# Designing a minibinder against a bacterial metal-dependent hydrolase

The target was a bacterial metal-dependent hydrolase, possibly a single domain of the full protein. Its site centred on a β-strand available for backbone pairing, surrounded by many lysines, arginines and histidines.

Target sequence: MKPRPVDYLGGYPETVREQAHDLHRAGRLLPMLQKRYAESHDVTDNARLYAYVQDMKRSHMKSSPPLGKVRYCEKISTVHKALGLHSFVVRVQGKKLKRKNELRVGSVFKSLPADFLYMIVAHELAHLRHKDHDKAFYRLCKHIDPQYHRHELDLRLWLWAERTPADQIA

The starting design, an 80-residue minibinder, paired its second strand with that target strand and laid its first helix alongside.

Starting sequence: MERRYRIGVRFFTPRGSVEAGSYVNTDGERLTAEEIRELLELALEDALEEAGEPPLEVEPSTSDPETRELARRIAREILQ

Co-folded model of the target and the binder:
């Protein structure tokens, strides 16, 4: 078993990556983010997450596909990339077809700042309407979370800083 | 930059079929075998719960041809 290193900053310009490296090497990145994102949340179990997500869905996506299940997921290492996980079940029995949608949120978000939880839920809710990360998808993300792109970058910086020791940066 | 994967399974039972799976985005990198295994384990759990009966046949379902053969091998390992 040899997992590849997670590239938390993949897709960002070299200037952003260089600044992140400089700040982290100096020991300033994570403290700066922690100061910027000081607000925690109490959404710490599946029932609270369900209510949280349904409230956001009702507030911003009044005419949207039903969402039957929302839960934290402990086993999703791919969520370490802070992109989220949309799950589905389709049952065909005779000529009948039923589709159920589920959102899974990485359990790491229980202990992350409130703004990051909001951003990842906005991301997954937007996937109820848009499967791909196209202009319409991001327009909906920004409708729900006006600072969506800032929160996404800062989440990735946060996870990178937590998981990449500063003394291992050249 | 980002790559979107669909990883799942389809159960075939005497009463019909059940497909379960997940969508995941990566930062342009391919899913590793361990990541595929985790997603397949989730899909198998979801499919079994929905079907409520043992499958006669299980088939991996992926959106990425390159990932397809690896997913088959992993699914066989999990089901043994």
């Amino acid at each position: 078993m040899k997992p590849r290193p997670v590239d938390y900053l993949g897709g960002y310009p070299e200037t952003v990556r260089e600044q992140a490296h400089d700040l982290h090497r100096a020991g300033r990145l994570l403290p700066m983010l922690q100061k910027r994102y000081a607000e925690s949340h109490d959404v710490t179990d599946n029932a609270r997450l369900y209510a949280y997500v349904q409230d956001m869905k009702r507030s911003h996506m009044k005419s949207s596909p039903p969402l039957g299940k929302v839960r934290y997921c402990e086993k999703i290492s791919t969520v370490h990339k802070a992109l989220g996980l949309h799950s589905f079940v389709v049952r065909v029995q005779g000529k009948k077809l039923k589709r159920k949608n589920e959102l899974r949120v990485g359990s790491v978000f229980k202990s992350l700042p409130a703004d990051f939880l909001y951003m990842i839920v906005a991301h997954e809710l937007a996937h109820l309407r848009h499967k791909d990360h196209d202009k319409a998808f991001y327009r909906l993300c920004k409708h729900i979370d006006p600072q969506y792109h800032r929160h996404e970058l800062d989440l990735r910086l946060w996870l990178w800083a937590e998981r990449t020791p500063a003394d291992q940066i050249a | 930059m980002e790559r979107r994967y669909r990883i799942g399974v389809r159960f075939f039972t005497p009463r019909g079929s059940v497909e379960a799976g997940s969508y995941v985005n990566t930062d342009g990198e391919r899913l590793t075998a361990e990541e595929i295994r985790e997603l397949l384990e989730l899909a198998l759990e979801d499919a079994l719960e929905e079907a409520g009966e043992p499958p006669l046949e299980v088939e991996p379902s992926t959106s990425d041809p390159e990932t397809r053969e690896l997913a088959r091998r992993i699914a066989r390992e999990i089901l043994q």

All structures and binding effects here were computed, and none was measured in an experiment. Each mutant was built from and compared with the reference, the best design up to that point. All mutations were in the binder.

## 1. Position 25

Changing N to Y at position 25 was predicted to boost binding. On the binder's second strand, N25 had rested against target H133. The tyrosine kept that contact, reached target H127 and K131, and hydrogen-bonded to the K131 backbone. Binder R4 also gained a salt bridge to target D132. A broad ring with a polar tip probably suited this histidine-rich patch. The mutant became the reference.

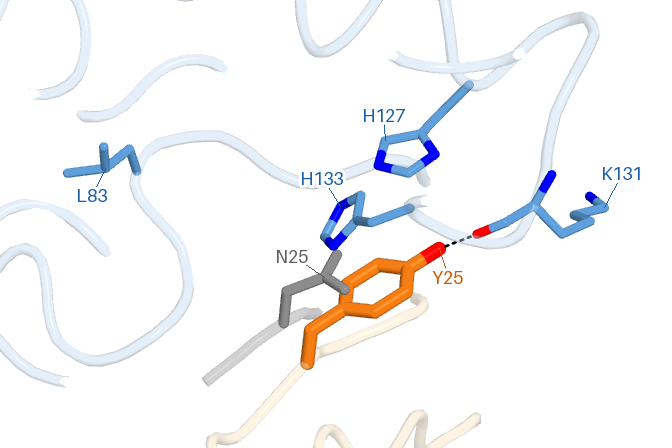
N to Y at position 25, with the old side chain gray, the new one orange, and target L83, H127, K131 and H133 blue. Dashes in these pictures mark polar contacts in a single prediction; the text follows the consensus of the predictions, so the two can differ.

## 2. Positions 19 and 46

With E to I at position 19 and D to Q at position 46, computed binding stayed about level. Strand residue 19 kept its backbone bond to target V90 but stopped touching F88. In the helix, Q46 exchanged salt bridges with target R71 and R104 for hydrogen bonds to E102 and the F88 backbone. These bonds, and relief from repulsion by E102, may have offset the loss. Neither mutation was kept.

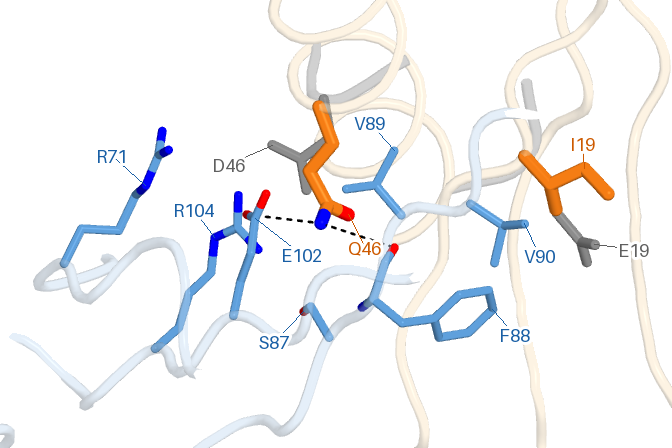
D to Q at position 46 and E to I at position 19, with target R71, F88, V90, E102 and R104.

## 3. Positions 17 and 25

Together, S to M at position 17 and Y to S at position 25 were predicted to diminish binding. M17 added packing against target V92, but S25 only grazed the histidine patch and lost the bond to the target K131 backbone. Removing the ring was the likelier cause, although the mutations were not separated. The reference stood.

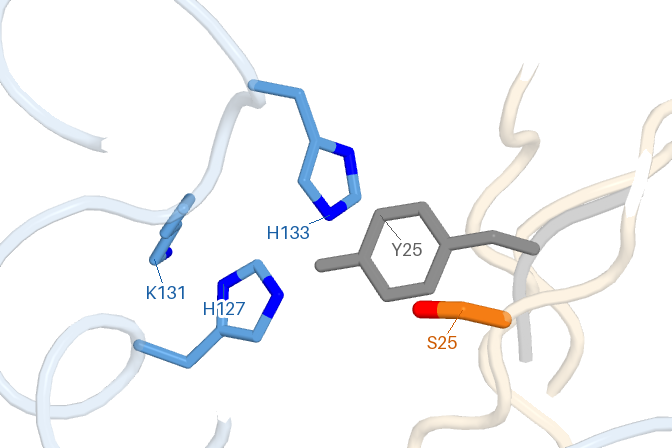
Y to S at position 25, with target H127, K131 and H133.

## 4. Position 31

L to V at position 31 left predicted binding essentially unchanged. Neither side chain made lasting contact with the target from this loop, so shortening it probably mattered little. The mutation was not retained.

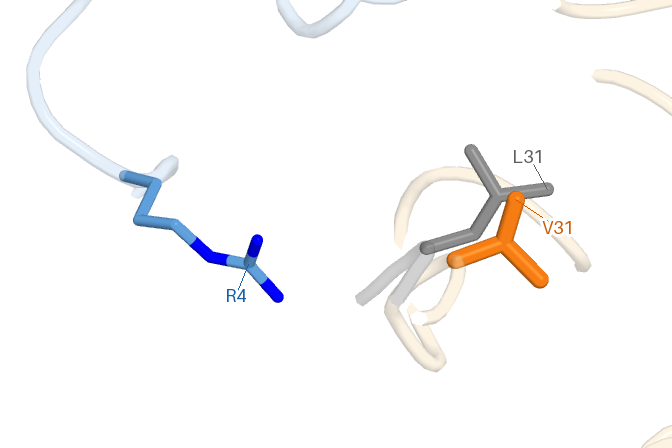
L to V at position 31, with target R4.

## 5. Positions 20 and 22

Computed binding went down with A to S at position 20 and S to F at position 22. Strand residue 20 only brushed target F88 and V89 in either form. F22 lay against target L85, S87 and R104 but gave up the serine's hydrogen bond to S87, suggesting that bulk was a poor substitute for a small polar group. Both mutations were dropped.

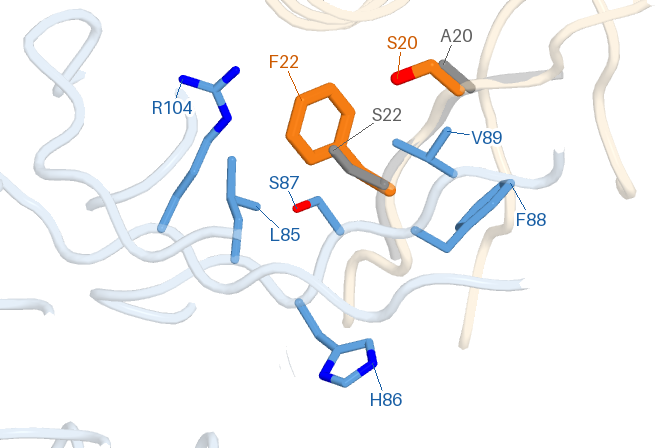
S to F at position 22 and A to S at position 20, with target L85, S87, F88, V89 and R104.

## 6. Positions 17 and 21

S to Y at position 17, combined with G to W at position 21, was predicted to boost binding. Both strand residues kept their backbone bonds and added side-chain packing, Y17 against target V92 and W21 against F88 and V90. Binder R15 gained a backbone bond to target G94, while binder Y23 lost its own to H86. Covering the target strand's hydrophobic side chains plausibly drove the gain, though neither mutation was tested alone. This mutant became the reference.

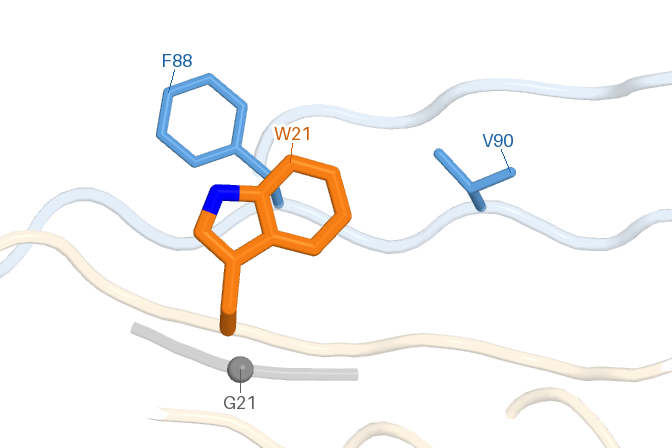
G to W at position 21, with target F88 and V90.

## 7. Positions 20 and 46

A to P at position 20 and D to Y at position 46 sent computed binding sharply down. Both new residues touched target V89, but the salt bridges from position 46 to target R71 and R104 disappeared. Binder W21 also lost target V90, and binder S22 its bond to S87. Proline may have distorted the pairing strand, and tyrosine may have fitted poorly among the charges. The reference was unchanged.

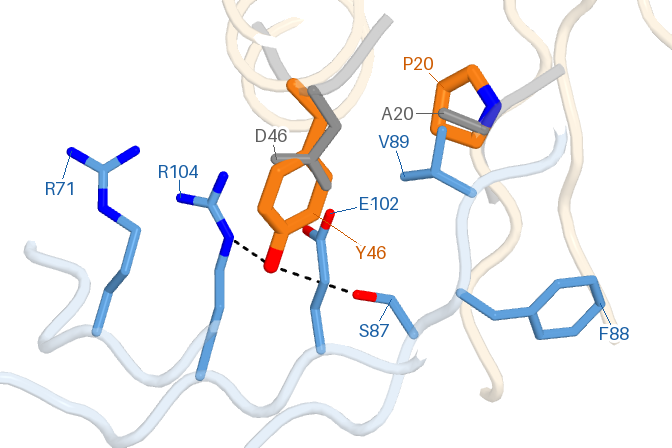
D to Y at position 46 and A to P at position 20, with target R71, V89, E102 and R104.

## 8. Positions 19 and 21

The mutant carrying E to Y at position 19 and W to E at position 21 was predicted to diminish binding greatly. Y19 gained contact with target F88, while E21 kept F88 but no longer reached V90. The hydrogen bonds from binder R15 and S22 were also lost. Replacing a large ring with a charge on a hydrophobic surface was probably costly. Neither mutation was carried forward.

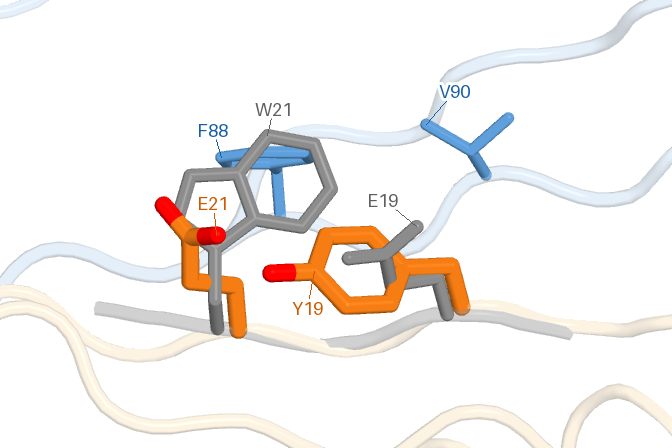
W to E at position 21 and E to Y at position 19, with target F88 and V90.

## 9. Positions 27 and 51

After D to Y at position 27 and A to R at position 51, computed binding went down. Loop residue D27 had lightly touched target K81, whereas Y27 settled against G10 and G11. Helix residue 51 remained peripheral. Removing an acid and adding a base may have been unfavorable beside this positively charged site. The mutant was discarded.

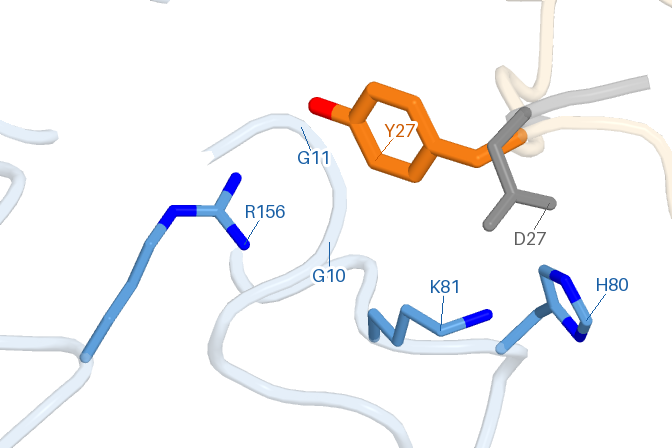
D to Y at position 27, with target G10, G11 and K81.

## 10. Position 22

On its own, S to W at position 22 was predicted to diminish binding severely. Serine had touched target L85 and hydrogen-bonded to S87; tryptophan met H86 and R104 instead. Binder helix residues L39 and L42 lost their respective contacts with target L85 and R104. As with phenylalanine, the ring seemed too large for this position. The reference kept S22.

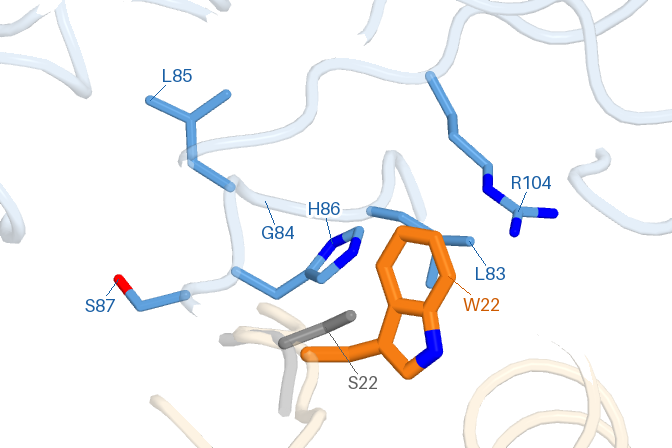
S to W at position 22, with target L85, H86, S87 and R104.

## 11. Positions 24 and 63

Computed binding went up with V to A at position 24 and S to N at position 63. Shortening strand residue 24 removed its contact with target V79, and loop residue 63 had no stable target contact in either form. Binder R4 gained packing against target K131, but the contacts did not clearly explain the improvement. Both mutations entered the reference.

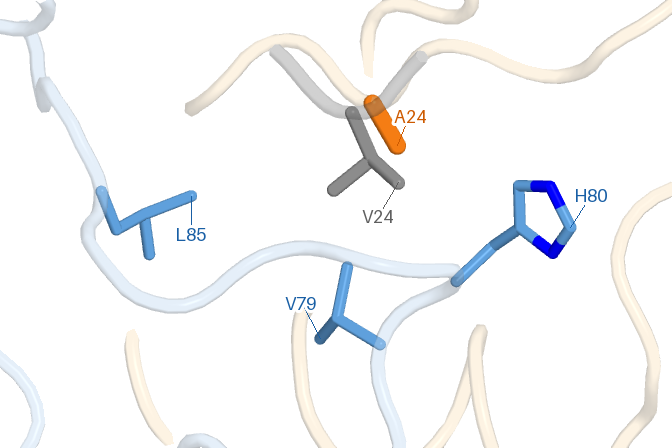
V to A at position 24, with target V79, H80 and L85.

## 12. Positions 25 and 46

Pairing Y to A at position 25 with D to T at position 46 was predicted to diminish binding drastically. The complex could not be modelled reliably, so the new contacts were unknown. Losing both the ring against target H127, K131 and H133 and the charge facing R71 and R104 may have been too much at once. The reference stayed in place.

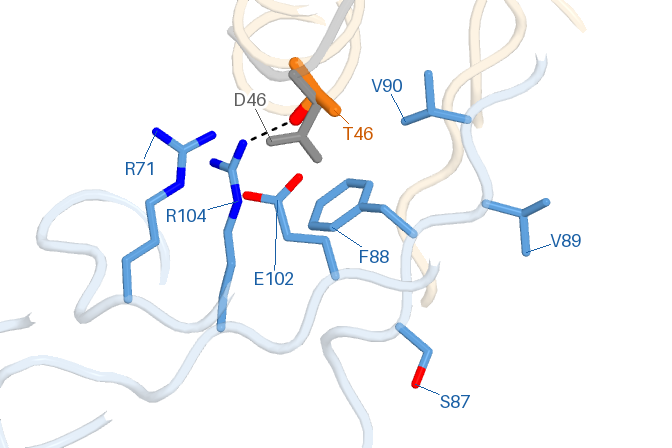
D to T at position 46, with target R71, E102 and R104.

## 13. Positions 46 and 50

D to L at position 46 and E to Y at position 50 brought computed binding down. Both new helix residues touched target V89, but the salt bridges to R71, R104, R91 and K100 were gone. Hydrophobic contact apparently could not replace polar pairing on this basic surface. Neither mutation was adopted.

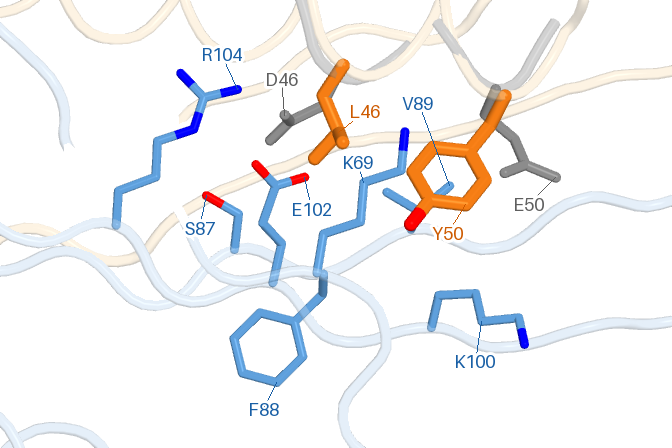
E to Y at position 50 and D to L at position 46, with target V89, K100, E102 and R104.

## 14. Positions 23 and 42

Y to F at position 23 plus L to F at position 42 was predicted to diminish binding. F23 still lay against target F88 and K131 but, lacking a hydroxyl, lost the hydrogen bond to K131. In the helix, F42 added target I76 and L85 to the leucine's contacts. The missing bond or crowding by the larger residue could have been responsible. The mutant was set aside.

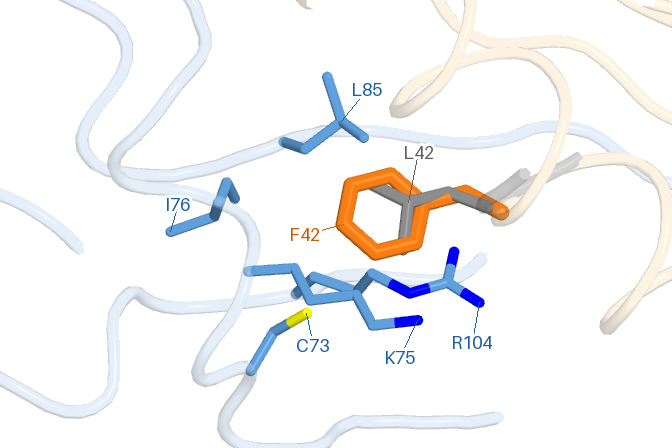
L to F at position 42, with target C73, K75, I76, L85 and R104.

## 15. Position 27

With D to W at position 27, computed binding went down. In this reference, D27 formed a salt bridge with target K81. Tryptophan instead leaned on target G10 and G11, as tyrosine had, and binder R15 lost its backbone bond to G94. An acid seemed more useful here than a ring, and D27 was retained.

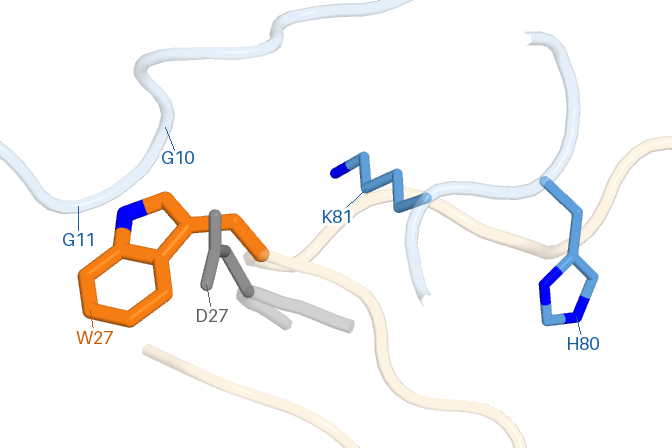
D to W at position 27, with target G10, G11, H80 and K81.

## 16. Positions 29 and 45

E to M at position 29 and E to N at position 45 drove computed binding steeply down. Loop residue M29 touched target R4 without the former salt bridge, and helix residue N45 lost the bridge to target R104. Weaker charge complementarity was a likely cause, though each mutation's share was unknown. Neither was kept.

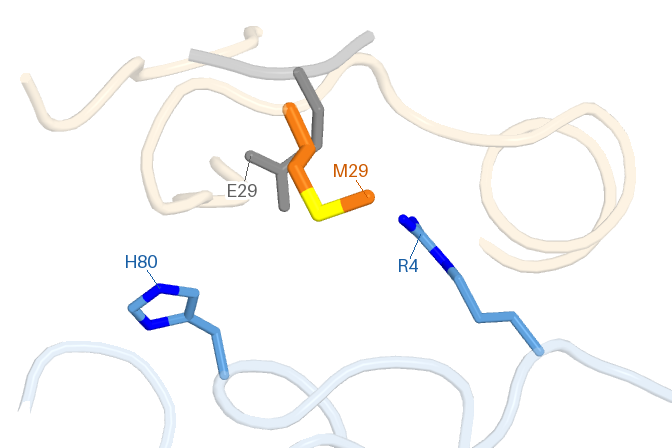
E to M at position 29, with target R4 and H80.

## The final design and what the predictions favored

Mutant 11 was the best overall, with predicted binding far above the start. It carried S to Y at position 17, G to W at 21, V to A at 24, N to Y at 25 and S to N at 63.

Final sequence: MERRYRIGVRFFTPRGYVEAWSYAYTDGERLTAEEIRELLELALEDALEEAGEPPLEVEPSTNDPETRELARRIAREILQ

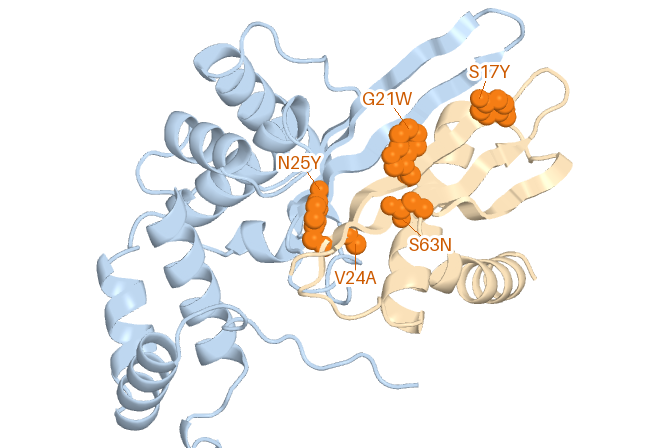
The final complex, with the target pale blue, the binder pale orange and side chains that differ from the start as orange spheres.

The predictions favored a binder strand paired through positions 17, 19 and 21 with target V92, V90 and F88. Aromatic side chains suited binder positions 17, 21, 23 and 25, with the clearest evidence for Y25, while position 22 did best with a small hydrogen-bonding serine.

Around that strand, they favored acids at binder positions 27, 29, 45, 46 and 50, facing the target's lysines and arginines, although glutamine at 46 was tolerated in a double mutant. They argued against bulk at 22, charge at 21, small residues at 25, proline in the pairing strand and hydrophobic replacements for the acids, though several of these lessons rested on paired mutations.